# Mutating a minibinder against a family 2 glycosyltransferase

The target is a glycosyltransferase family 2 protein from Bacteroidaceae.

Target sequence: MNTPLVSIIIPAYNATEYIEAMLDCIIGQTYKNIEVILINDGSTDDTLDKIQKYASLDSRIVVLDVPNGGVSHARNLGIKRAKEENLLFFFDSDDIVDAYAVEHCINYMASNHTPCGHLWV

Starting binder: MKLFVAIRVEKDYFEAYAIALYDDGSLQMKEFEVPKSLILDNDSFLEARLEGGELYLDVIDKNGNIVKTFN

The predicted pose of the binder on its target:
Amino acid sequence: MNTPLVSIIIPAYNATEYIEAMLDCIIGQTYKNIEVILINDGSTDDTLDKIQKYASLDSRIVVLDVPNGGVSHARNLGIKRAKEENLLFFFDSDDIVDAYAVEHCINYMASNHTPCGHLWV
Amino acid sequence: MKLFVAIRVEKDYFEAYAIALYDDGSLQMKEFEVPKSLILDNDSFLEARLEGGELYLDVIDKNGNIVKTFN
């Protein structure tokens, strides 16, 4: 019984005001087999200090600390860091989602091949 | 409602999903095949958009311009 690894890609730039609330919702997801890839995109506030503290408390969190290159570059670094053939979710540093969001998406994707009708191909 | 993007990495393309998660727990998704080069070679990113009840997937370049839209 294996749940495939899901990678969650989160670029962060000067996100001190909202990054903690977002990370709390991510680490609290009911879908537990996650890799959280946080890209500190050259923040000038204490965003890096906050995300490093989370990484010290939760081994699923990986921090990439890079010079500012913009959200596109940060997201692409996350894609390259993630393991191949994973399902990757892209969240912004101020996104708040309920605890079932990832599990619900995974279950929806899995069920759309046959038994749940024809929502996907 | 929250909009996001998910991808599954395939050999030559991303299977990209535009996802709308509604407050009542229901989901709307649409899947697109997106060439990897369109994203990785140009430092572009994917953004989901909901218009008229339909999901679109925009490719946004590093300057914030939409350079392609999937529907």
């Amino acid at each position: 019984m294996n749940t495939p690894l899901v990678s969650i890609i989160i670029p962060a730039y000067n996100a001190t005001e909202y990054i903690e609330a977002m990370l709390d919702c991510i680490i609290g997801q009911t879908y537990k087999n996650i890799e959280v890839i946080l890209i500190n995109d050259g923040s000038t506030d204490d965003t890096l200090d906050k995300i490093q503290k989370y990484a010290s408390l939760d081994s699923r969190i990986v921090v990439l600390d890079v010079p500012n290159g913009g959200v596109s570059h940060a997201r692409n670094l996350g894609i390259k860091r993630a393991k191949e053939e994973n399902l990757l979710f892209f969240f912004d540093s101020d996104d708040i989602v309920d605890a079932y969001a990832v599990e619900h998406c995974i279950n929806y994707m899995a069920s759309n091949h046959t038994p749940c009708g024809h929502l996907w191909v | 409602m929250k909009l996001f993007v998910a991808i599954r990495v395939e050999k030559d393309y991303f299977e990209a999903y535009a996802i709308a998660l509604y407050d009542d727990g229901s989901l709307q998704m649409k899947e697109f095949e997106v060439p990897k080069s369109l994203i990785l070679d140009n430092d572009s990113f994917l953004e989901a958009r909901l218009e008229g009840g339909e999901l679109y997937l925009d490719v946004i370049d590093k300057n914030g311009n939409i350079v392609k839209t999937f529907n």

All structures and outcomes here are computed predictions, untested by experiment.

## 1. p.Ala6Leu + p.Met29Arg + p.Leu40Phe + p.Leu46Pro

For this binder, p.Ala6Leu + p.Met29Arg + p.Leu40Phe + p.Leu46Pro is predicted to hinder binding. In strand 3, Met29 lies against target Cys105, Tyr108 and Met109, whereas arginine keeps only Tyr108. Leu6 adds target Met109, Phe40 trades target Asn76 for Lys80, and Pro46 makes no lasting contact. Charge may suit the greasy patch around position 29 poorly, but no mutation is isolated. The starting design remains the baseline.

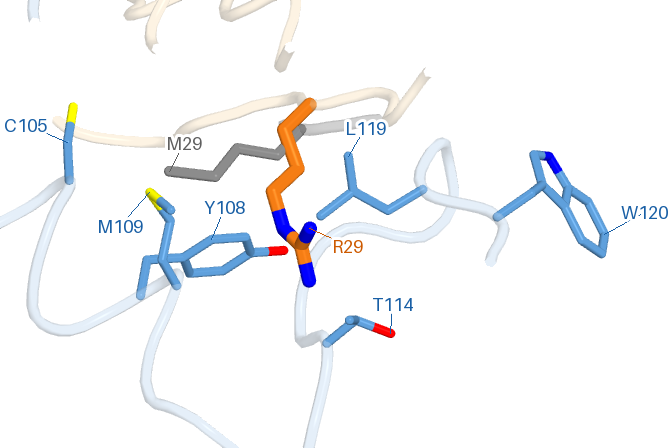
Position 29 in p.Met29Arg near target Cys105, Tyr108 and Met109, with the old side chain gray, the new one orange and target residues blue. Throughout, dashed lines are the polar contacts of just the one model drawn; the text counts only contacts that most of the models share.

## 2. p.Ile7Pro

The p.Ile7Pro mutant is predicted to be strongly destabilizing for binding. In strand 1, Ile7 rests on target Ile79, Leu88 and Phe90 and hydrogen-bonds to Leu88, backbone to backbone. The mutant cannot be placed reliably. Proline lacks an amide hydrogen and distorts strands, so it probably disrupts this pairing.

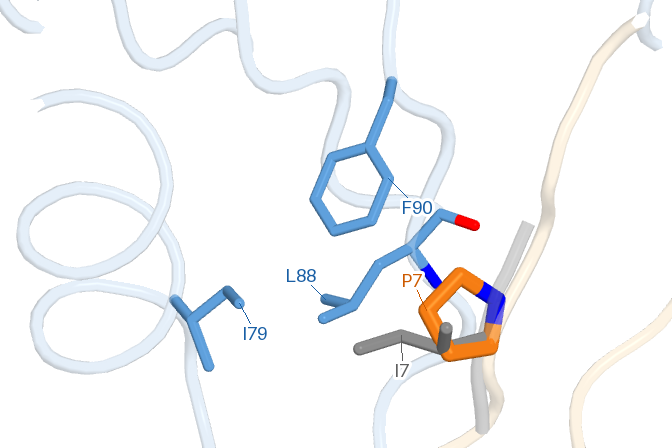
The p.Ile7Pro site with target Ile79, Leu88 and Phe90.

## 3. p.Phe14Asp + p.Leu21Lys + p.Met29His + p.Asp43Glu

With p.Phe14Asp + p.Leu21Lys + p.Met29His + p.Asp43Glu, the modelled binder holds the target far less tightly. No dependable arrangement emerges. In the baseline, Phe14 covers target Ile79, Leu21 meets target Ala101, and Asp43 hydrogen-bonds to target Ser72, His73 and Asn76. Making Phe14, Leu21 and Met29 polar or charged together plausibly costs hydrophobic packing, though their shares are unknown.

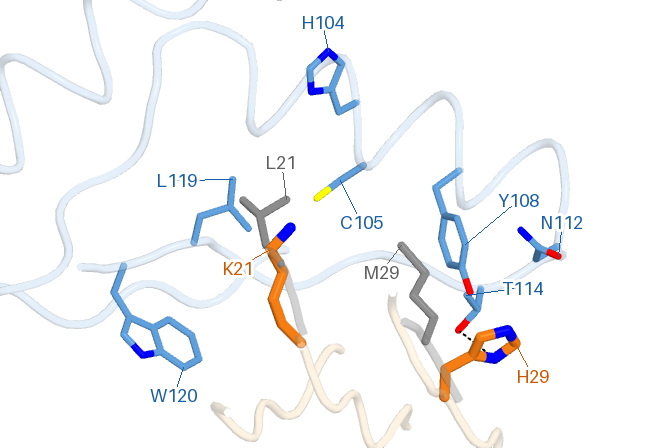
The p.Met29His and p.Leu21Lys sites with target His104, Cys105 and Tyr108.

## 4. p.Leu40Arg

The p.Leu40Arg mutation is predicted to be binding-neutral. Leu40, in the binder's helix, touches target Asn76 and Ile79, while arginine finds no stable partner. That packing seems dispensable. The baseline keeps leucine.

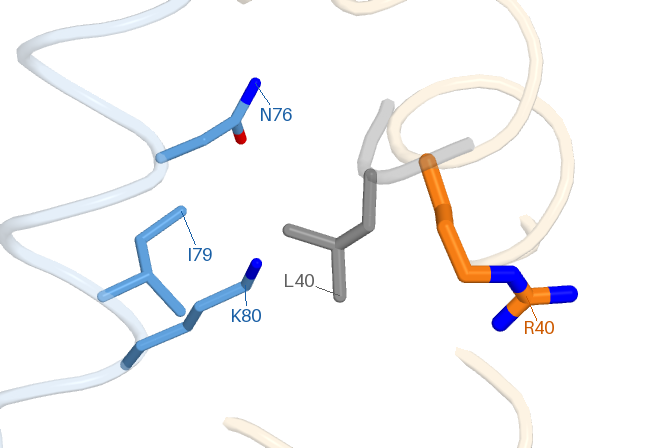
The p.Leu40Arg site with target Asn76, Ile79 and Lys80.

## 5. p.Ala6Glu + p.Ile7Asp + p.Ile19Leu + p.Glu31Lys

The computed verdict on p.Ala6Glu + p.Ile7Asp + p.Ile19Leu + p.Glu31Lys is strongly destabilizing. The complex has no trustworthy geometry. Acids replace Ala6, which faces target Phe89, and Ile7, within its hydrophobic cluster. Burying charge there is a likely cause, but cannot be separated from changing Ile19, against target Cys105, or the unengaged Glu31.

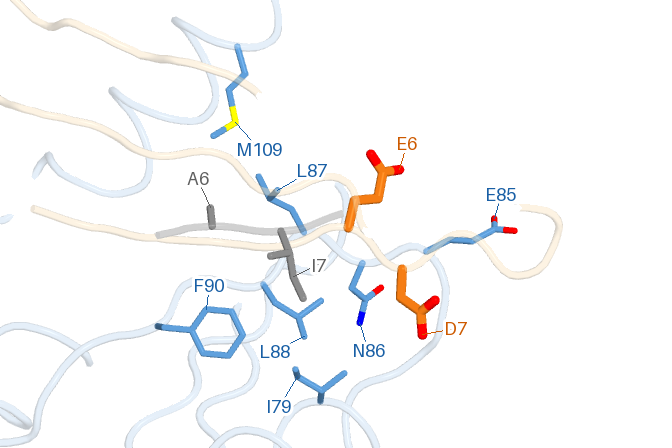
The p.Ile7Asp and p.Ala6Glu sites, overlaid on the baseline's pose, with target Ile79, Leu88 and Phe90.

## 6. p.Ser44Ala

With p.Ser44Ala, the binder is expected to bind about as tightly. This loop residue hydrogen-bonds to target Asn76 through its backbone, which alanine also does, so the hydroxyl appears unnecessary. Ser44 stays.

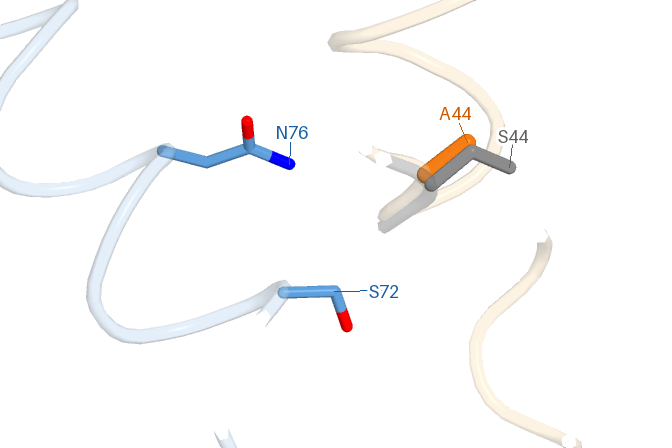
The p.Ser44Ala site with target Ser72 and Asn76.

## 7. p.Glu31Arg

For this binder, p.Glu31Arg is predicted to help binding. Glu31, in strand 3, has no persistent target contact. Arginine hydrogen-bonds to the backbone of target Thr114, lies along Thr114 and Cys116, and pairs its own backbone with target Pro115 and Gly117. Binder Tyr17 and Met29 also reach Thr114. The long hydrogen-bond donor may help settle this target loop against the binder. This mutant becomes the baseline.

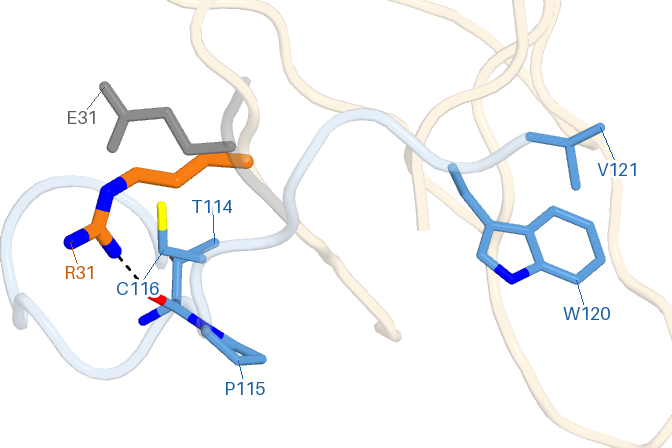
The p.Glu31Arg site with target Thr114, Pro115 and Cys116.

## 8. p.Lys2Leu

The p.Lys2Leu mutant is computed to be stabilizing for binding. At the start of strand 1, lysine only grazes target Asp95 and Ile96. Leucine nestles against target Phe91, Asp95 and Val97, suggesting that a shorter, uncharged side chain fits this partly nonpolar spot better. Leu2 joins the baseline.

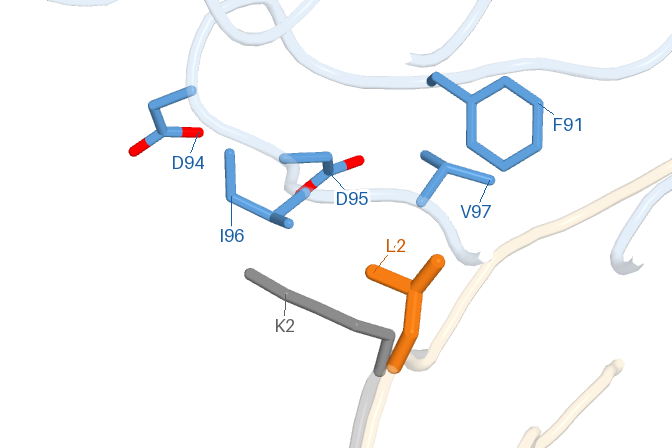
The p.Lys2Leu site with target Phe91, Asp95 and Val97.

## 9. p.Arg8Lys

With p.Arg8Lys, predicted binding is about as tight. Arg8, in strand 1, leans on target Leu87, while lysine merely brushes Asn86 and Leu87. The charge is conserved, and the lost packing seems minor. The baseline is unchanged.

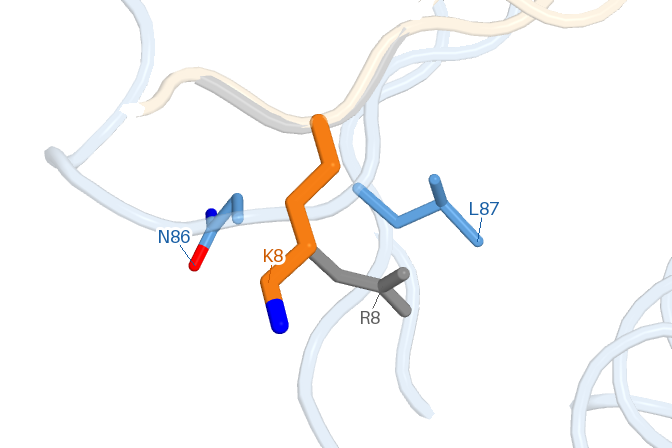
The p.Arg8Lys site with target Asn86 and Leu87.

## 10. p.Tyr56Phe

The p.Tyr56Phe mutation is predicted to be binding-neutral. Either ring in strand 5 sits against target Trp120, so the hydroxyl apparently adds little. Tyr56 is retained.

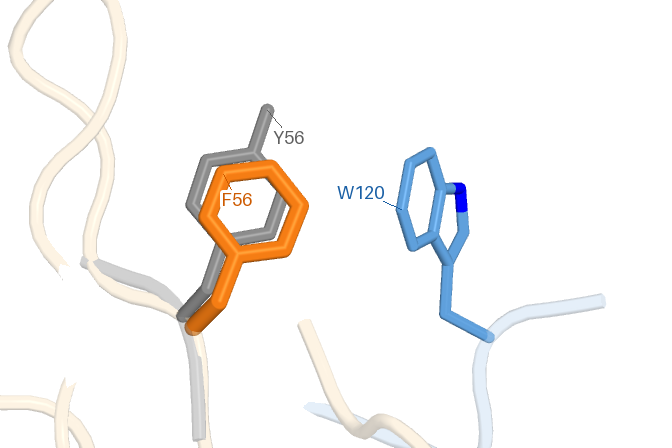
The p.Tyr56Phe site with target Trp120.

## 11. p.Leu2Asn

The computed verdict on p.Leu2Asn is neutral for binding. Asparagine gives up target Phe91 and Asp95, keeps Val97 and hydrogen-bonds to the backbone of target Ile96. The polar bond may offset the lost packing, so position 2 need not be hydrophobic. Leucine stays.

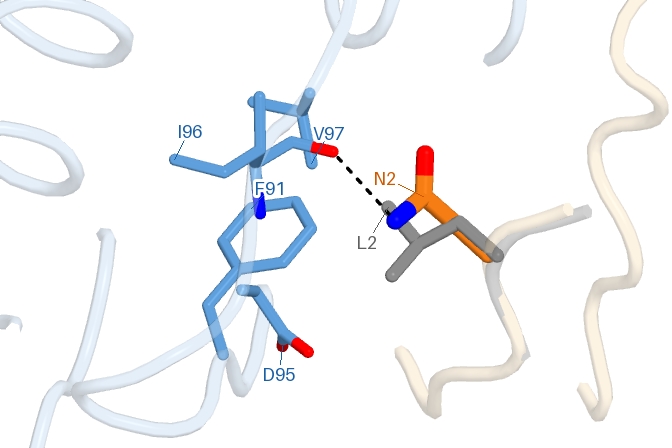
The p.Leu2Asn site with target Phe91, Ile96 and Val97.

## 12. p.Ser44Gln

With p.Ser44Gln, the binder is expected to hold the target about as tightly. In this baseline, serine only skims target Ser72 and Asn76, and glutamine does likewise. As with alanine, the side chain seems unimportant, and the mutation is dropped.

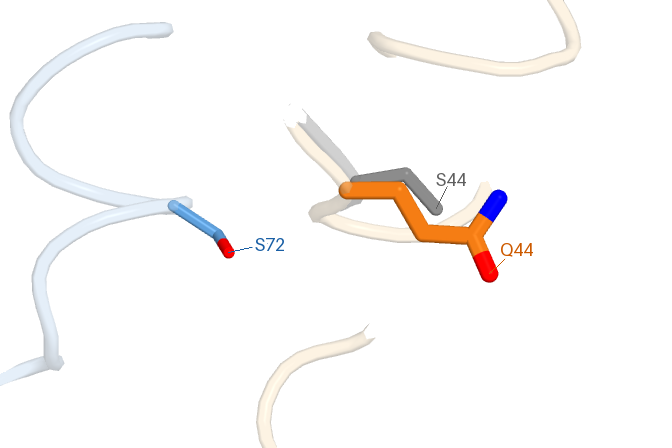
The p.Ser44Gln site with target Ser72.

## 13. p.Ile7Val + p.Leu40Gln + p.Thr69Asp + p.Asn71Ile

For this binder, p.Ile7Val + p.Leu40Gln + p.Thr69Asp + p.Asn71Ile is predicted to hinder binding. Val7 preserves the strand pairing but no longer reaches target Ile79, and Gln40 loosens contact with target Asn76. Asp69 and Ile71 keep their backbone bonds to target Trp120 and His118, respectively. Since position 40 tolerates arginine, the smaller Val7 is a reasonable but unproven suspect. The baseline stands.

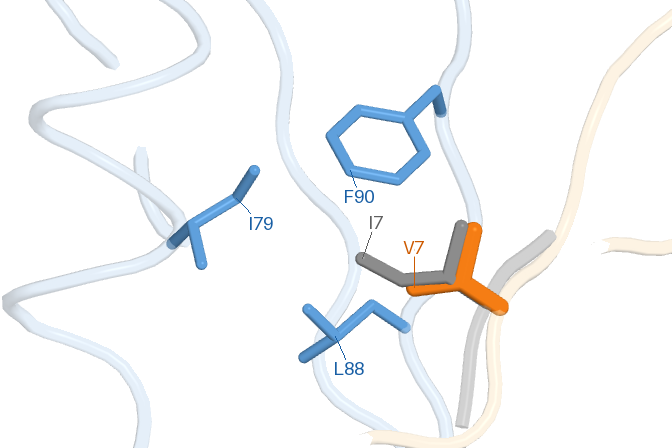
The p.Ile7Val site with target Ile79, Leu88 and Phe90.

## 14. p.Arg8Lys + p.Val9Pro + p.Glu54Lys + p.Ile60Val

The p.Arg8Lys + p.Val9Pro + p.Glu54Lys + p.Ile60Val mutant is predicted to be stabilizing for binding. In strand 1, Val9 hardly reaches the target, whereas proline fits against target Glu85 and Leu88. Lys8 makes only glancing contact. In strand 5, position 54 stays unengaged and position 60 still just grazes target Ser72. Binder Phe45 gains target Ile79 and Phe90 while losing Val71.

Because p.Arg8Lys alone is neutral, the new packing by Pro9 and Phe45 is a plausible explanation, but no single mutation can be credited. All four enter the baseline.

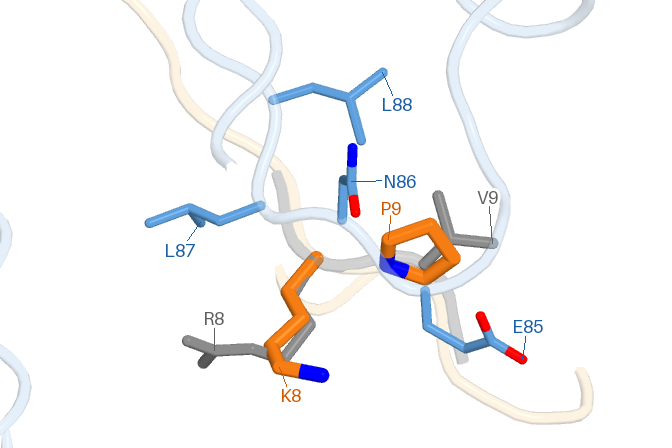
The p.Val9Pro and p.Arg8Lys sites with target Glu85, Asn86, Leu87 and Leu88.

## 15. p.Ile19Glu

With p.Ile19Glu, the modelled binder holds the target less tightly. Ile19, in strand 2, presses on target Cys105, but glutamate scarcely meets Cys105 or Met109. Binder Met29 also loses target Cys105 and Thr114, and Tyr17 loses Thr114. A carboxylate probably unsettles this nonpolar patch. Ile19 stays.

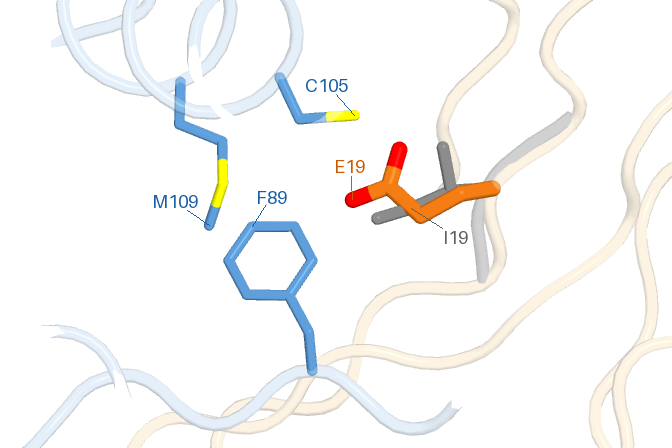
The p.Ile19Glu site with target Phe89, Cys105 and Met109.

## 16. p.Leu21Met

The p.Leu21Met mutation is predicted to be binding-neutral. Both side chains reach from strand 2 to target Ala101, consistent with their similar size and hydrophobicity. The baseline keeps leucine.

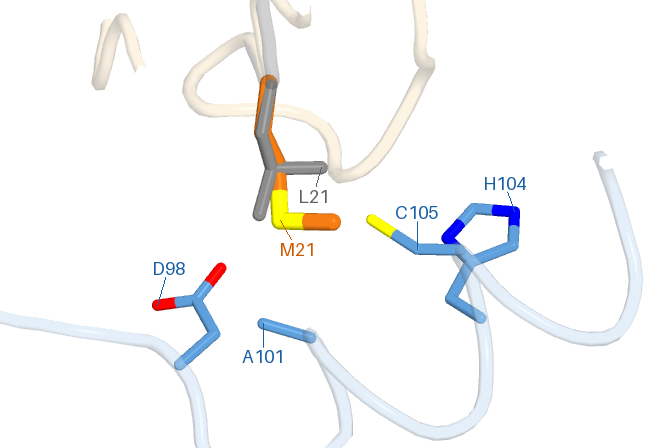
The p.Leu21Met site with target Ala101, His104 and Cys105.

## 17. p.Phe70Tyr

The computed verdict on p.Phe70Tyr is neutral for binding. Phe70, in strand 6, lies on target His118 and Leu119, while tyrosine makes no lasting contact. The contacts do not explain why this loss is tolerated. Phe70 stays.

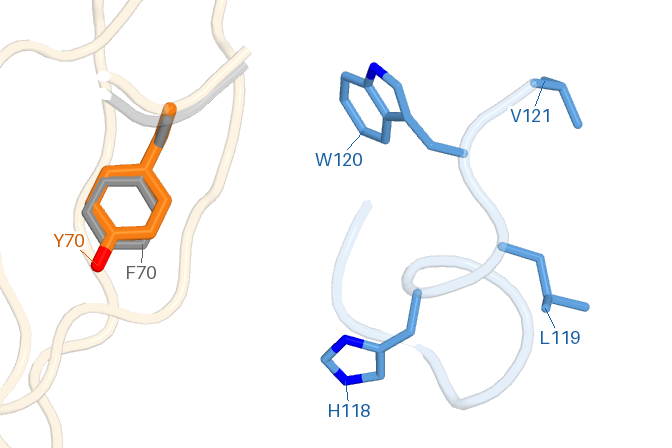
The p.Phe70Tyr site with target His118, Leu119 and Trp120.

## The resulting design

The best design is mutant 14, which carries p.Lys2Leu + p.Arg8Lys + p.Val9Pro + p.Glu31Arg + p.Glu54Lys + p.Ile60Val. Its interface is confidently modelled, and it is predicted to bind far better than the starting binder.

Final binder: MLLFVAIKPEKDYFEAYAIALYDDGSLQMKRFEVPKSLILDNDSFLEARLEGGKLYLDVVDKNGNIVKTFN

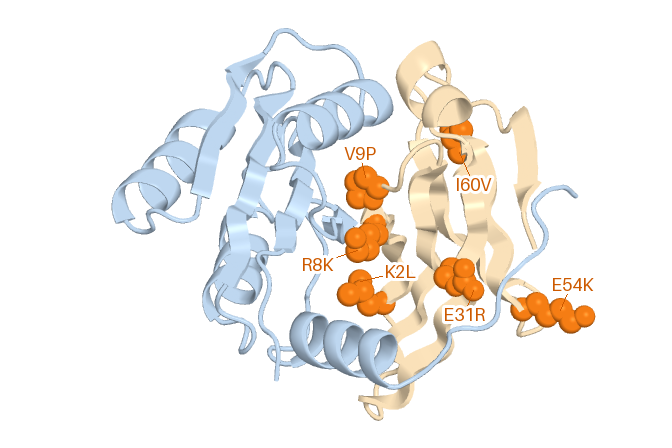
The final complex, with the target pale blue, the binder pale orange and side chains that differ from the start as orange spheres.

## What the target wants from a binder

The predictions favor a binder strand that pairs with the target's, through the backbones of Val5 and Ile7 against target Phe90 and Leu88. Hydrophobic side chains surround this pairing: binder Phe4 and Ala6 meet target Phe89, while Ile7, Phe14 and Phe45 gather at target Ile79. Binder Ile19, Leu27 and Met29 cover the target helix around Cys105, and position 21 takes leucine or methionine against target Ala101.

At the edges, the predictions favor arginine at binder position 31, beside the target loop from Thr114 to Gly117, and leucine or asparagine at position 2, near target Val97. Binder positions 8, 40, 44, 56 and 70 tolerate the single substitutions tried.

They disfavor proline at binder position 7, although it is accommodated at position 9, and glutamate at position 19. Combined mutants suggest, less firmly, avoiding a smaller residue at position 7 and charge elsewhere on the hydrophobic face.